The binder, an antibody Fv, covers a loop-rich surface of a cupin domain-containing protein from the Patescibacteria group. Acidic side chains are scattered across this surface, among a few lysines and aromatic rings. All structures and binding effects described here are model predictions, not experimental findings.

Target sequence: MDILNITKEKGEKFKILAGTDRSQIGVMTIGPGEDSGPKEVHDGDQVIYVIEGEADVEFEGEHAALHEGEALIIPAGADHSIKNNGIETLFFLTFYAPPAY

Starting design: VH: EVQLVESGGALVQPGRSLRLSCAASGFTISDHYMHWVRQAPGKGLEWVSGIYKLTGNGGYADSVKGRFTISRDNAKNSLYLQVNSLRAEDTALYYCVKMELEKVGGNVFKKGFAYWGQGTLVTVSS VL: DIVMTQFPLSLPVTPGEPASISCRSSQSLFFFLTGNYLDWYLQKPGQSPQLLIYLASNRASGVPDRFSGSGSGTDFTLKISRVEAEDVGVYYCMQRYRGYTFGQGTRLEIK

Modelled complex:
């Protein structure tokens, strides 16, 4: 059993922390006005949980704002990206089922 | 064999509307990202609109936003572009385009606009 | 908005000689997990466009190996190692990092 210290991993834009054949945990750190990159599609679900800041999740042409402590499931096959429209750093946990990376 | 056949282009006056159609065969249209790309006579290529495969929501170029609406009919395996309030600058050959996809590991990889129809001509003239 | 600029706009070439077409974006098209979001298309006279290269350097199915793509970030190049008569047409780069934007085109002609 591997215990992860998620809050110590803030800094790099994207980092995979751990995974199995069935699931994968990573984190992203996104500066003000920046985004997660081009829109992506995963073969599995992706869960986003905001640790710090506010995320604008674009999902199949729709937008949702996620605040600290809020989560969203991006279902398999959804074209998506995440943007930091705020003035503070966005830091969030991401979970892939099955692994994306 | 993938085929895309456009229709509905015509000569029309400014301010009028048309509905462009694209009949797809050889694949299921709702499993793919479909697009419209246009080319004015003697000019380059311009992306116009795309449809999200999961939700069917549309994305649009700024030059057509609010005037054009992309849609599909999954039962007819067809893509549509409703083009309203047409202007002279909308004169173009309109291509139906399919984004090629490839599954690699846990991701669905976009491989570019791999399939194009022959286009349907819209001419906007007074 | 990402602006795409091609150079040259017109390219006369002697058959059998190499050709090189440049494409520059106003913003980086590089994403560290997946590469560069730049595709190349060829439109032969009287035909629909066809995909040549995707993600800067990958040849599409059926594209001869005399076509190659290179570059990263903001600067990209399409090369034809030995131009043939069938290569005549207009070449377009397209970014798909954010939205979809074509370059203005490069007309390749046999001189």
């Amino acid at each position: 059993m591997d215990i992860l210290n998620i809050t110590k991993e803030k800094g790099e834009k994207f980092k995979i922390l751990a995974g199995t054949d069935r699931s994968q945990i990573g984190v992203m750190t996104i500066g003000p006005g920046e985004d997660s990159g081009p829109k992506e599609v995963h073969d599995g679900d992706q869960v986003i949980y905001v640790i710090e800041g506010e995320a604008d999740v674009e999902f199949e042409g729709e937008h949702a704002a996620l605040h600290e402590g809020e989560a969203l499931i991006i279902p398999a096959g959804a074209d998506h990206s995440i943007k930091n429209n705020g003035i503070e750093t966005l830091f969030f946990l991401t979970f892939y089922a099955p692994p994306a990376y | 064999e993938v085929q895309l056949v456009e229709s509905g282009g015509a000569l029309v006056q400014p301010g009028r509307s048309l509905r462009l159609s694209c009949a797809a065969s050889g694949f299921t249209i709702s499993d793919h990202y479909m697009h419209w790309v246009r080319q004015a006579p003697g000019k380059g290529l311009e992306w116009v609109s795309g449809i999200y495969k999961l939700t069917g929501n549309g994305g649009y170029a700024d030059s057509v936003k609010g005037r054009f609406t992309i849609s599909r009919d999954n039962a007819k395996n067809s893509l549509y572009l409703q083009v309203n309030s047409l202007r002279a600058e909308d004169t173009a050959l309109y291509y139906c385009v399919k984004m090629e996809l490839e599954k690699v590991g846990g991701n669905v990889f976009k491989k570019g606009f791999a399939y194009w129809g022959q286009g349907t001509l819209v001419t906007v003239s007074s | 908005d990402i602006v795409m600029t091609q150079f040259p706009l017109s390219l006369p070439v002697t058959p059998g000689e190499p050709a090189s077409i440049s494409c520059r974006s106003s913003q980086s098209l590089f994403f560290f997990l997946t590469g560069n979001y730049l595709d190349w298309y060829l439109q032969k006279p009287g035909q629909s466009p066809q995909l040549l290269i995707y993600l800067a350097s990958n040849r599409a199915s059926g594209v001869p190996d005399r076509f190659s793509g290179s570059g990263s970030g903001t600067d990209f190049t399409l090369k034809i190692s030995r131009v043939e008569a069938e290569d005549v047409g207009v070449y377009y780069c397209m970014q798909r990092y954010r939205g979809y934007t074509f370059g203005q085109g490069t007309r390749l002609e046999i001189k």

Binder residues are marked HC (heavy chain) or LC (light chain), and unmarked residues belong to the target. Numbering is sequential along each chain. Each variant is built on, and compared with, the current lead, which at first is the starting design.

## Variant 1

Q: What does HC Phe109Arg do in CDR-H3?

A: Predicted binding is stronger, and this becomes the current lead. Neither side chain touches the target consistently, so contacts do not explain the gain. A positive charge may simply suit an acidic surface.

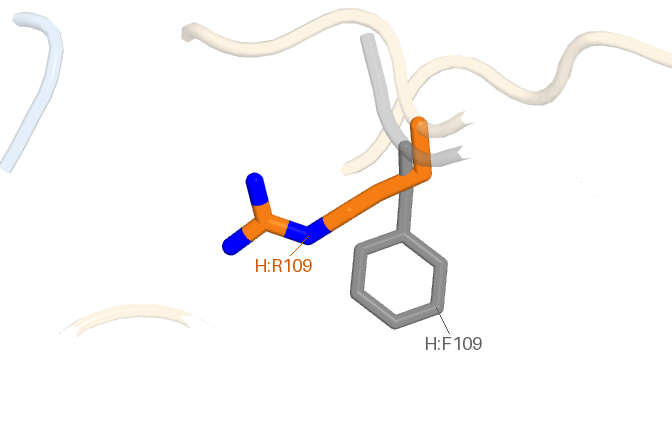
Close-up of HC Phe109Arg, with the old side chain gray and the new one orange; target residues, blue in these views, are too distant to appear here. In every panel, a dashed line is a polar contact in that particular model; the description keeps to bonds found in a majority of the models.

## Variant 2

Q: How does HC Asn107Arg fare in the same loop?

A: Computed binding goes down. Asparagine hydrogen-bonds to His42 and the backbone of Ala100, whereas arginine only rests against His42 and Tyr101. The short amide probably fits these partners better.

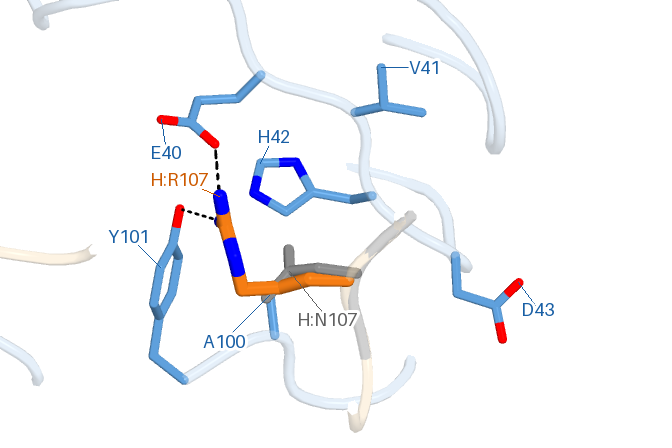
HC Asn107Arg near His42, Ala100 and Tyr101.

## Variant 3

Q: What about HC Asn107His + HC Val108Ser?

A: This is expected to be a weaker binder. Histidine bonds to Glu40 and His42 but gives up Ala100. Serine bonds to Asp43, while valine's backbone bond to Val41 disappears, as does that of HC Gly106 to Asp43. The new bonds apparently do not repay the lost ones.

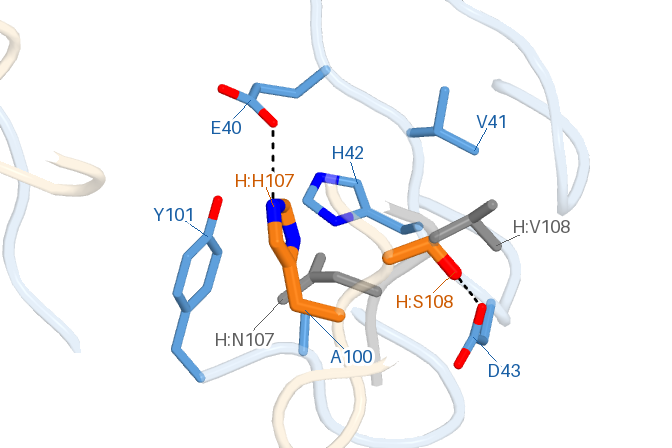
HC Asn107His + HC Val108Ser beside Glu40, Val41, His42 and Asp43.

## Variant 4

Q: What follows from HC Tyr52Phe + LC Leu33Ile?

A: The modelled interaction gets weaker. In CDR-H2, phenylalanine still lies against Glu60, Gly61 and Asp79, but lacks the hydroxyl that bonded to Lys39. In CDR-L1, isoleucine keeps leucine's contacts with Phe14 and Tyr101. The missing hydroxyl is a plausible cause, though it is not tested alone.

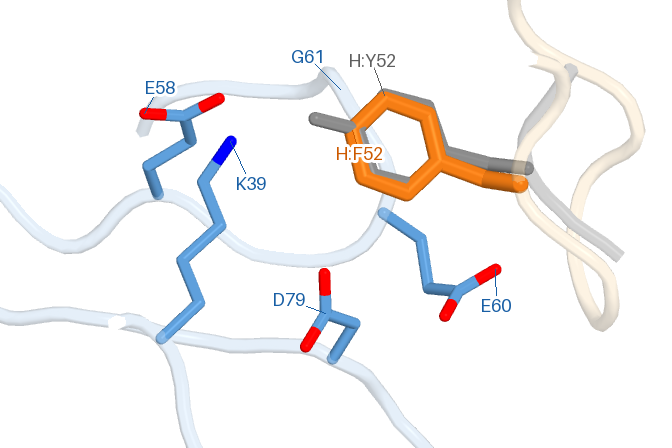
HC Tyr52Phe among Lys39, Glu60, Gly61 and Asp79.

## Variant 5

Q: What does LC Arg98Tyr do in CDR-L3?

A: Predicted binding is about the same, and the current lead stays. Arginine's salt bridge with Asp35 gives way to a hydrogen bond and close packing with that residue, seemingly an even trade.

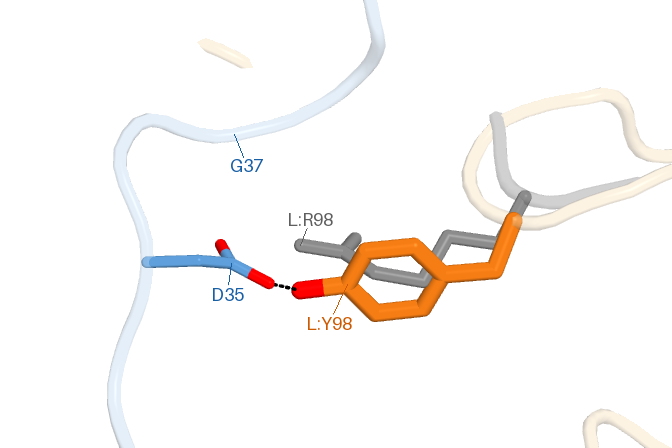
LC Arg98Tyr near Asp35 and Gly37.

## Variant 6

Q: How does HC Tyr52Lys compare?

A: Computed binding goes down sharply. Lysine forms a salt bridge with Asp79, but puts a positive charge near Lys39, tyrosine's former hydrogen-bond partner. HC Tyr33 and HC Lys53 also lose bonds, to Glu60 and the Gly77 backbone respectively. Repulsion and loss of the ring probably outweigh the new bridge.

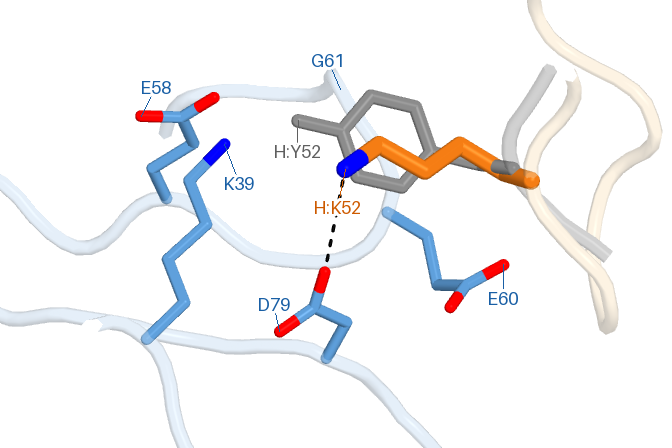
HC Tyr52Lys with Lys39, Glu60 and Asp79.

## Variant 7

Q: What comes of LC Leu33Phe + LC Tyr97Asn?

A: The pair is expected to hurt. Phenylalanine keeps the contacts with Phe14 and Tyr101, but asparagine hardly reaches Pro38, where tyrosine had rested. Aromatic rings pack well against proline, so that loss may matter.

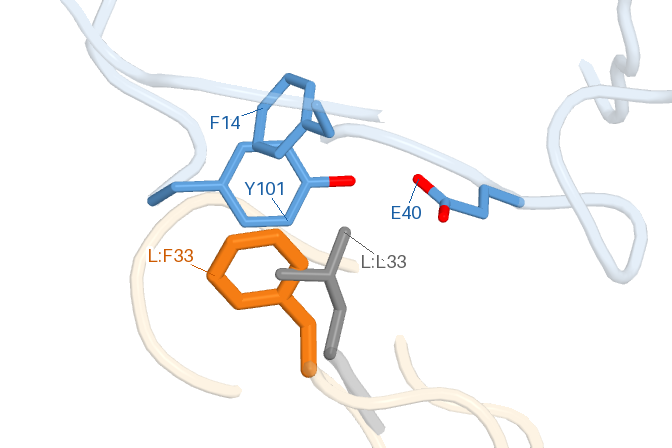
LC Leu33Phe near Phe14, Glu40 and Tyr101.

## Variant 8

Q: What happens with HC Asn57Ser + HC Lys110Asp + LC Arg98His?

A: Predicted binding is much weaker, and the binder cannot be placed reliably. The original residues bonded to the Glu60 backbone and formed salt bridges with Asp79 and Asp35, respectively. An aspartate facing Asp79 could be repelled, but the new contacts are unknown.

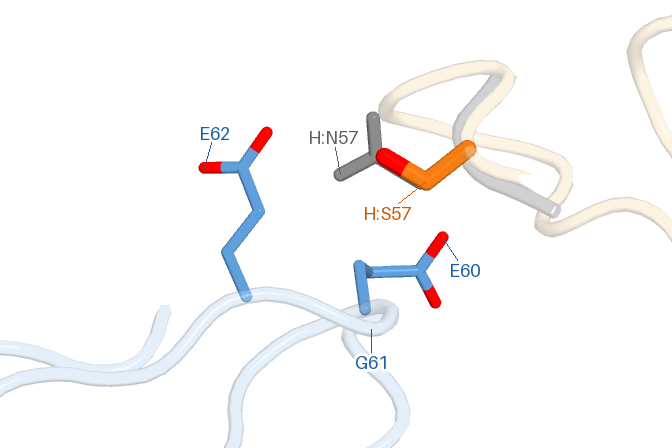
HC Asn57Ser near Glu60, Gly61 and Glu62.

## Variant 9

Q: What is the effect of LC Leu33Lys + LC Arg98Tyr?

A: The modelled interaction gets stronger, and both substitutions enter the current lead. Lysine's hydrocarbon stem preserves contact with Phe14 and Tyr101, while its tip adds a salt bridge to Glu40 and a hydrogen bond to Tyr101. LC Tyr98 again engages Asp35. Since that substitution was neutral alone, lysine probably supplies the gain.

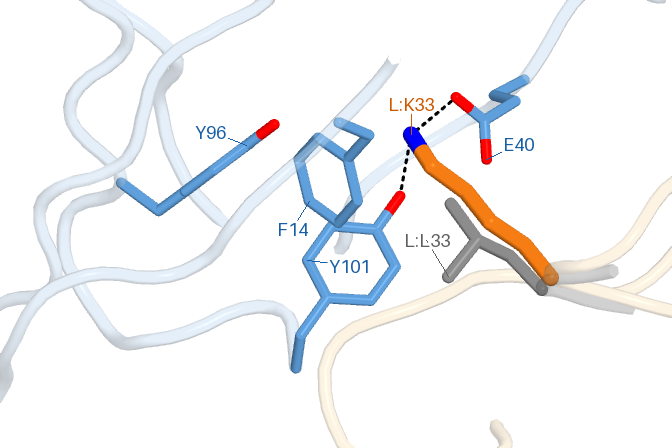
LC Leu33Lys among Phe14, Glu40 and Tyr101.

## Variant 10

Q: How does HC Thr55Asn + HC Lys110Leu + LC Lys33Ile fare?

A: It is expected to be a far weaker binder. Asparagine reproduces threonine's contacts with Glu60. Leucine, however, loses the bridge to Asp79, and isoleucine touches Phe14 and Tyr101 without the polar bonds to Glu40 and Tyr101. Removing these charges is the likeliest cost.

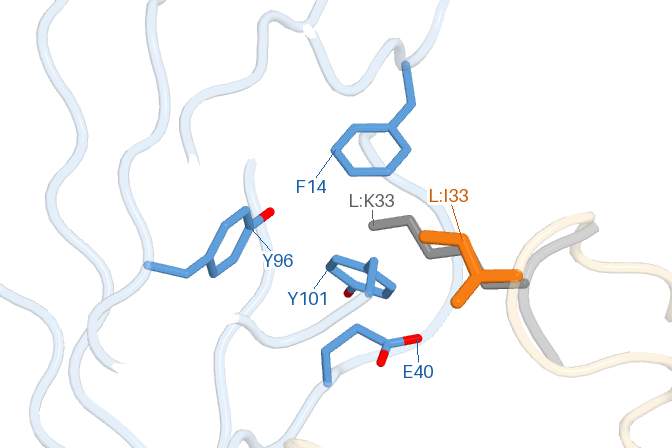
LC Lys33Ile with Phe14, Glu40 and Tyr101.

## Variant 11

Q: What about HC Asn107Tyr + LC Lys33Phe + LC Tyr98Ser?

A: Computed binding goes down a long way. Tyrosine lies against Glu40, His42 and Tyr101 without asparagine's hydrogen bonds. Phenylalanine retains only Tyr101, and serine loses hold of Asp35. Every site gives up polar bonds, so none can be singled out.

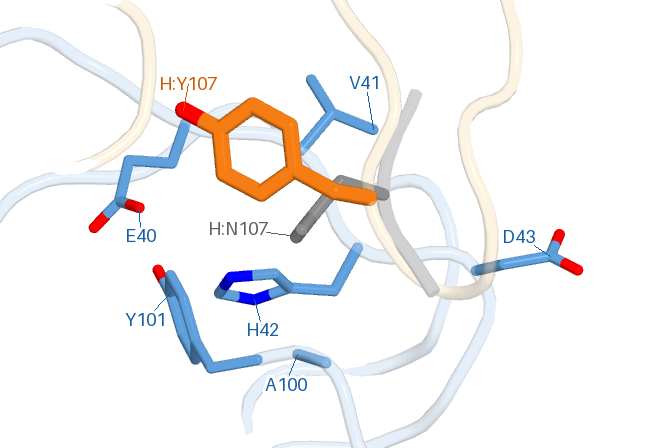
HC Asn107Tyr near Glu40, His42 and Tyr101.

## Variant 12

Q: What does HC Tyr52Arg + HC Asn57Lys + HC Asn107Ala do?

A: Predicted binding is far weaker, with no dependable model of the complex. The replaced residues bonded to Lys39, the Glu60 backbone, His42 and the Ala100 backbone. Arginine might repel Lys39, as suspected for lysine in variant 6, and alanine's side chain cannot hydrogen-bond.

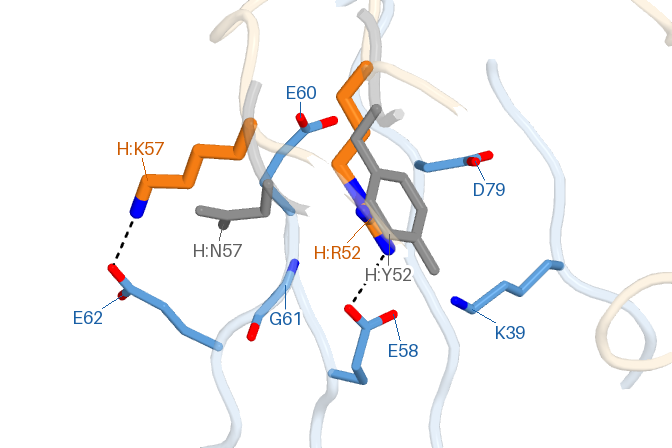
HC Tyr52Arg + HC Asn57Lys around Lys39, Glu60, Glu62 and Asp79.

## Variant 13

Q: What results from HC Val108Thr + HC Lys110Val + LC Lys33Pro?

A: The combination is expected to hurt greatly, and the binder's position becomes uncertain. It removes the lysines paired with Asp79 and Glu40 and alters the residue against Val41. Proline could also distort CDR-L1, though that is conjecture.

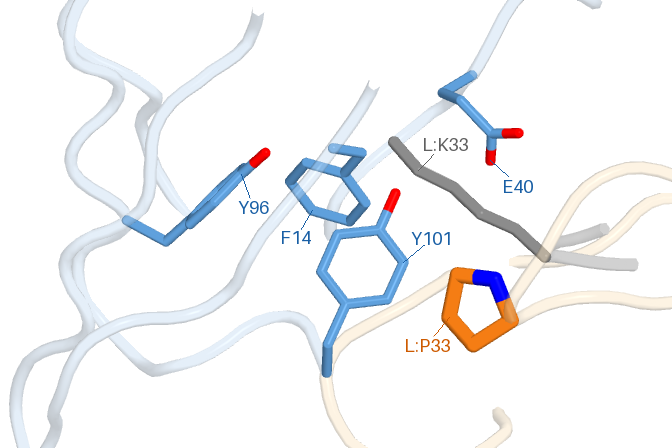
LC Lys33Pro near Phe14, Glu40 and Tyr101.

## Variant 14

Q: How does HC Leu54Phe + HC Val108Ile + LC Tyr98Gln compare?

A: The modelled interaction gets much weaker. Phenylalanine keeps leucine's contacts with Glu60 and Ala78 and adds Phe59 and Pro75, while isoleucine holds Val41 as valine did. Glutamine loses Asp35, and LC Lys33 no longer lies against Glu40. These losses may contribute, but a wider footprint evidently guarantees nothing.

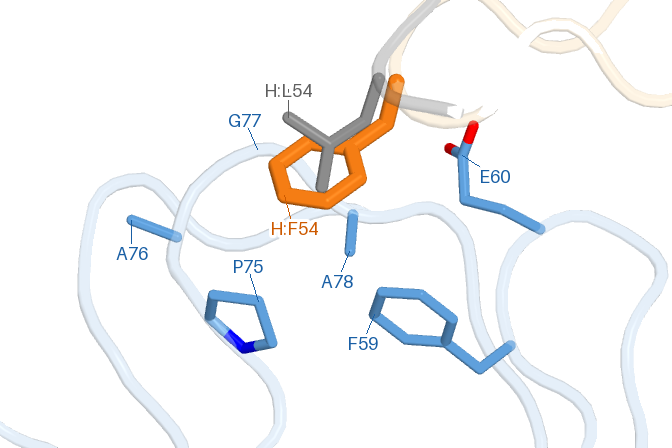
HC Leu54Phe among Phe59, Glu60, Pro75 and Ala78.

## Variant 15

Q: What follows from HC Lys110Pro + LC Phe32Met?

A: Computed binding goes down steeply. Proline cannot bridge to Asp79, and methionine only grazes Phe14, which the phenylalanine ring had pressed against. LC Lys33 also loses its bond to Tyr101. Either substitution could be responsible.

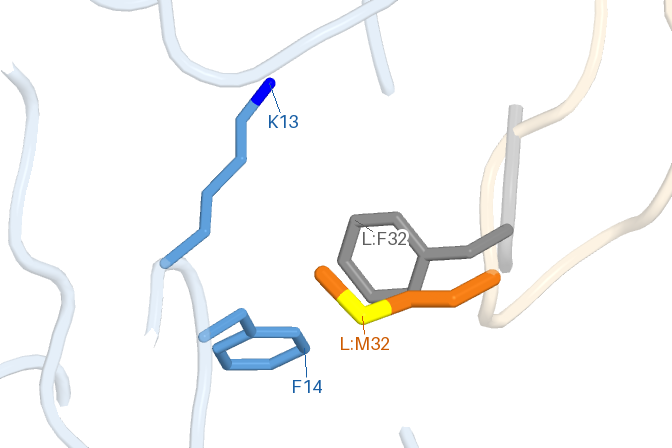
LC Phe32Met beside Lys13 and Phe14.

## Variant 16

Q: What happens with HC Leu54Ile + HC Lys110Tyr + LC Arg96Gly?

A: Predicted binding is much weaker. Isoleucine keeps leucine's contacts and adds Gly77, and LC position 96 has no lasting target contact before or after. The visible loss is the Asp79 salt bridge, as tyrosine finds no partner. Glycine could also loosen CDR-L3.

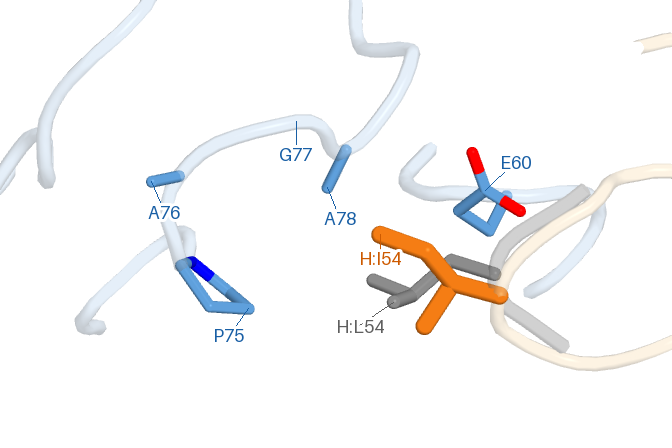
HC Leu54Ile near Glu60, Gly77 and Ala78.

## Variant 17

Q: What is the effect of HC Gly106Arg + HC Val108Ser + LC Gly99Asp?

A: This is expected to be a stronger binder, and it becomes the current lead. Arginine trades glycine's backbone bond with Asp43 for a salt bridge to Asp21 and contact with Pro99. Serine leaves Val41 and bonds to Asp43 through backbone and side chain, while HC Tyr33 now touches Val41. Aspartate bridges to Lys39, where glycine had no regular contact. The new charge pairs plausibly help, but no substitution is isolated, and HC Val108Ser also appeared in variant 3, where predicted binding was weaker.

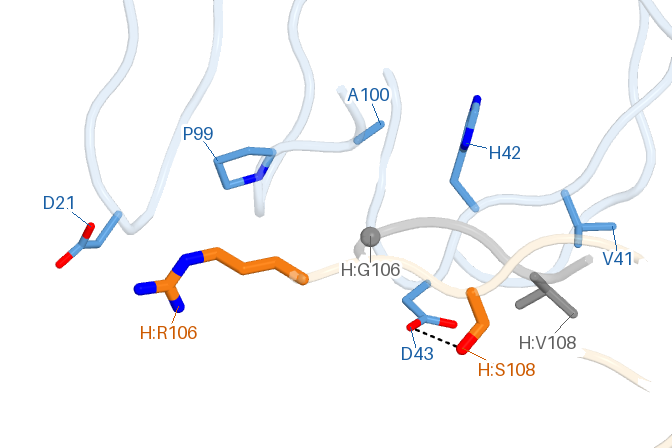
HC Gly106Arg + HC Val108Ser with Asp21, Val41, Asp43 and Pro99.

## The final design

Variant 17 is the best overall, with far stronger predicted binding than the start and a confidently modelled interface. It carries HC Gly106Arg + HC Val108Ser + HC Phe109Arg + LC Leu33Lys + LC Arg98Tyr + LC Gly99Asp.

Final sequence: VH: EVQLVESGGALVQPGRSLRLSCAASGFTISDHYMHWVRQAPGKGLEWVSGIYKLTGNGGYADSVKGRFTISRDNAKNSLYLQVNSLRAEDTALYYCVKMELEKVGRNSRKKGFAYWGQGTLVTVSS VL: DIVMTQFPLSLPVTPGEPASISCRSSQSLFFFKTGNYLDWYLQKPGQSPQLLIYLASNRASGVPDRFSGSGSGTDFTLKISRVEAEDVGVYYCMQRYYDYTFGQGTRLEIK

Some contacts have shifted along the way. HC Arg109 now touches Glu40 and bonds to the Ala100 backbone. LC Lys33 still lies against Phe14 and Tyr101, but without its Glu40 bridge. LC Tyr98 meets Lys39 and Glu58, leaving Asp35 to LC Tyr97.

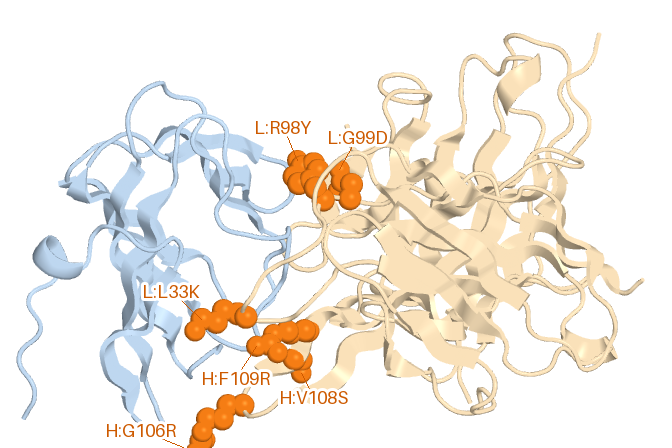
The whole final complex, with the target pale blue, the binder pale orange and side chains that differ from the start as orange spheres.

## What this target wants

The predictions favor charges matched to their immediate neighbours: HC Lys110 at Asp79, HC Lys103 at Asp43, HC Arg106 at Asp21 and LC Asp99 at Lys39. Every variant replacing HC Lys110 has much weaker predicted binding, although each carries other substitutions too.

They also favor tyrosine at HC 52, bonding to Lys39, and a compact amide at HC 107 for His42 and Ala100. HC Leu54, HC Thr55 and HC Asn57 hold the region around Glu60. On the light chain, the preference appears to be for aromatic rings at LC 31, 32 and 97, covering Phe14 and Pro38, lysine at LC 33, and tyrosine or arginine at LC 98.

The predictions argue against a positive charge at HC 52, bulky replacements at HC 107, and giving up a hydrogen bond or salt bridge for packing alone.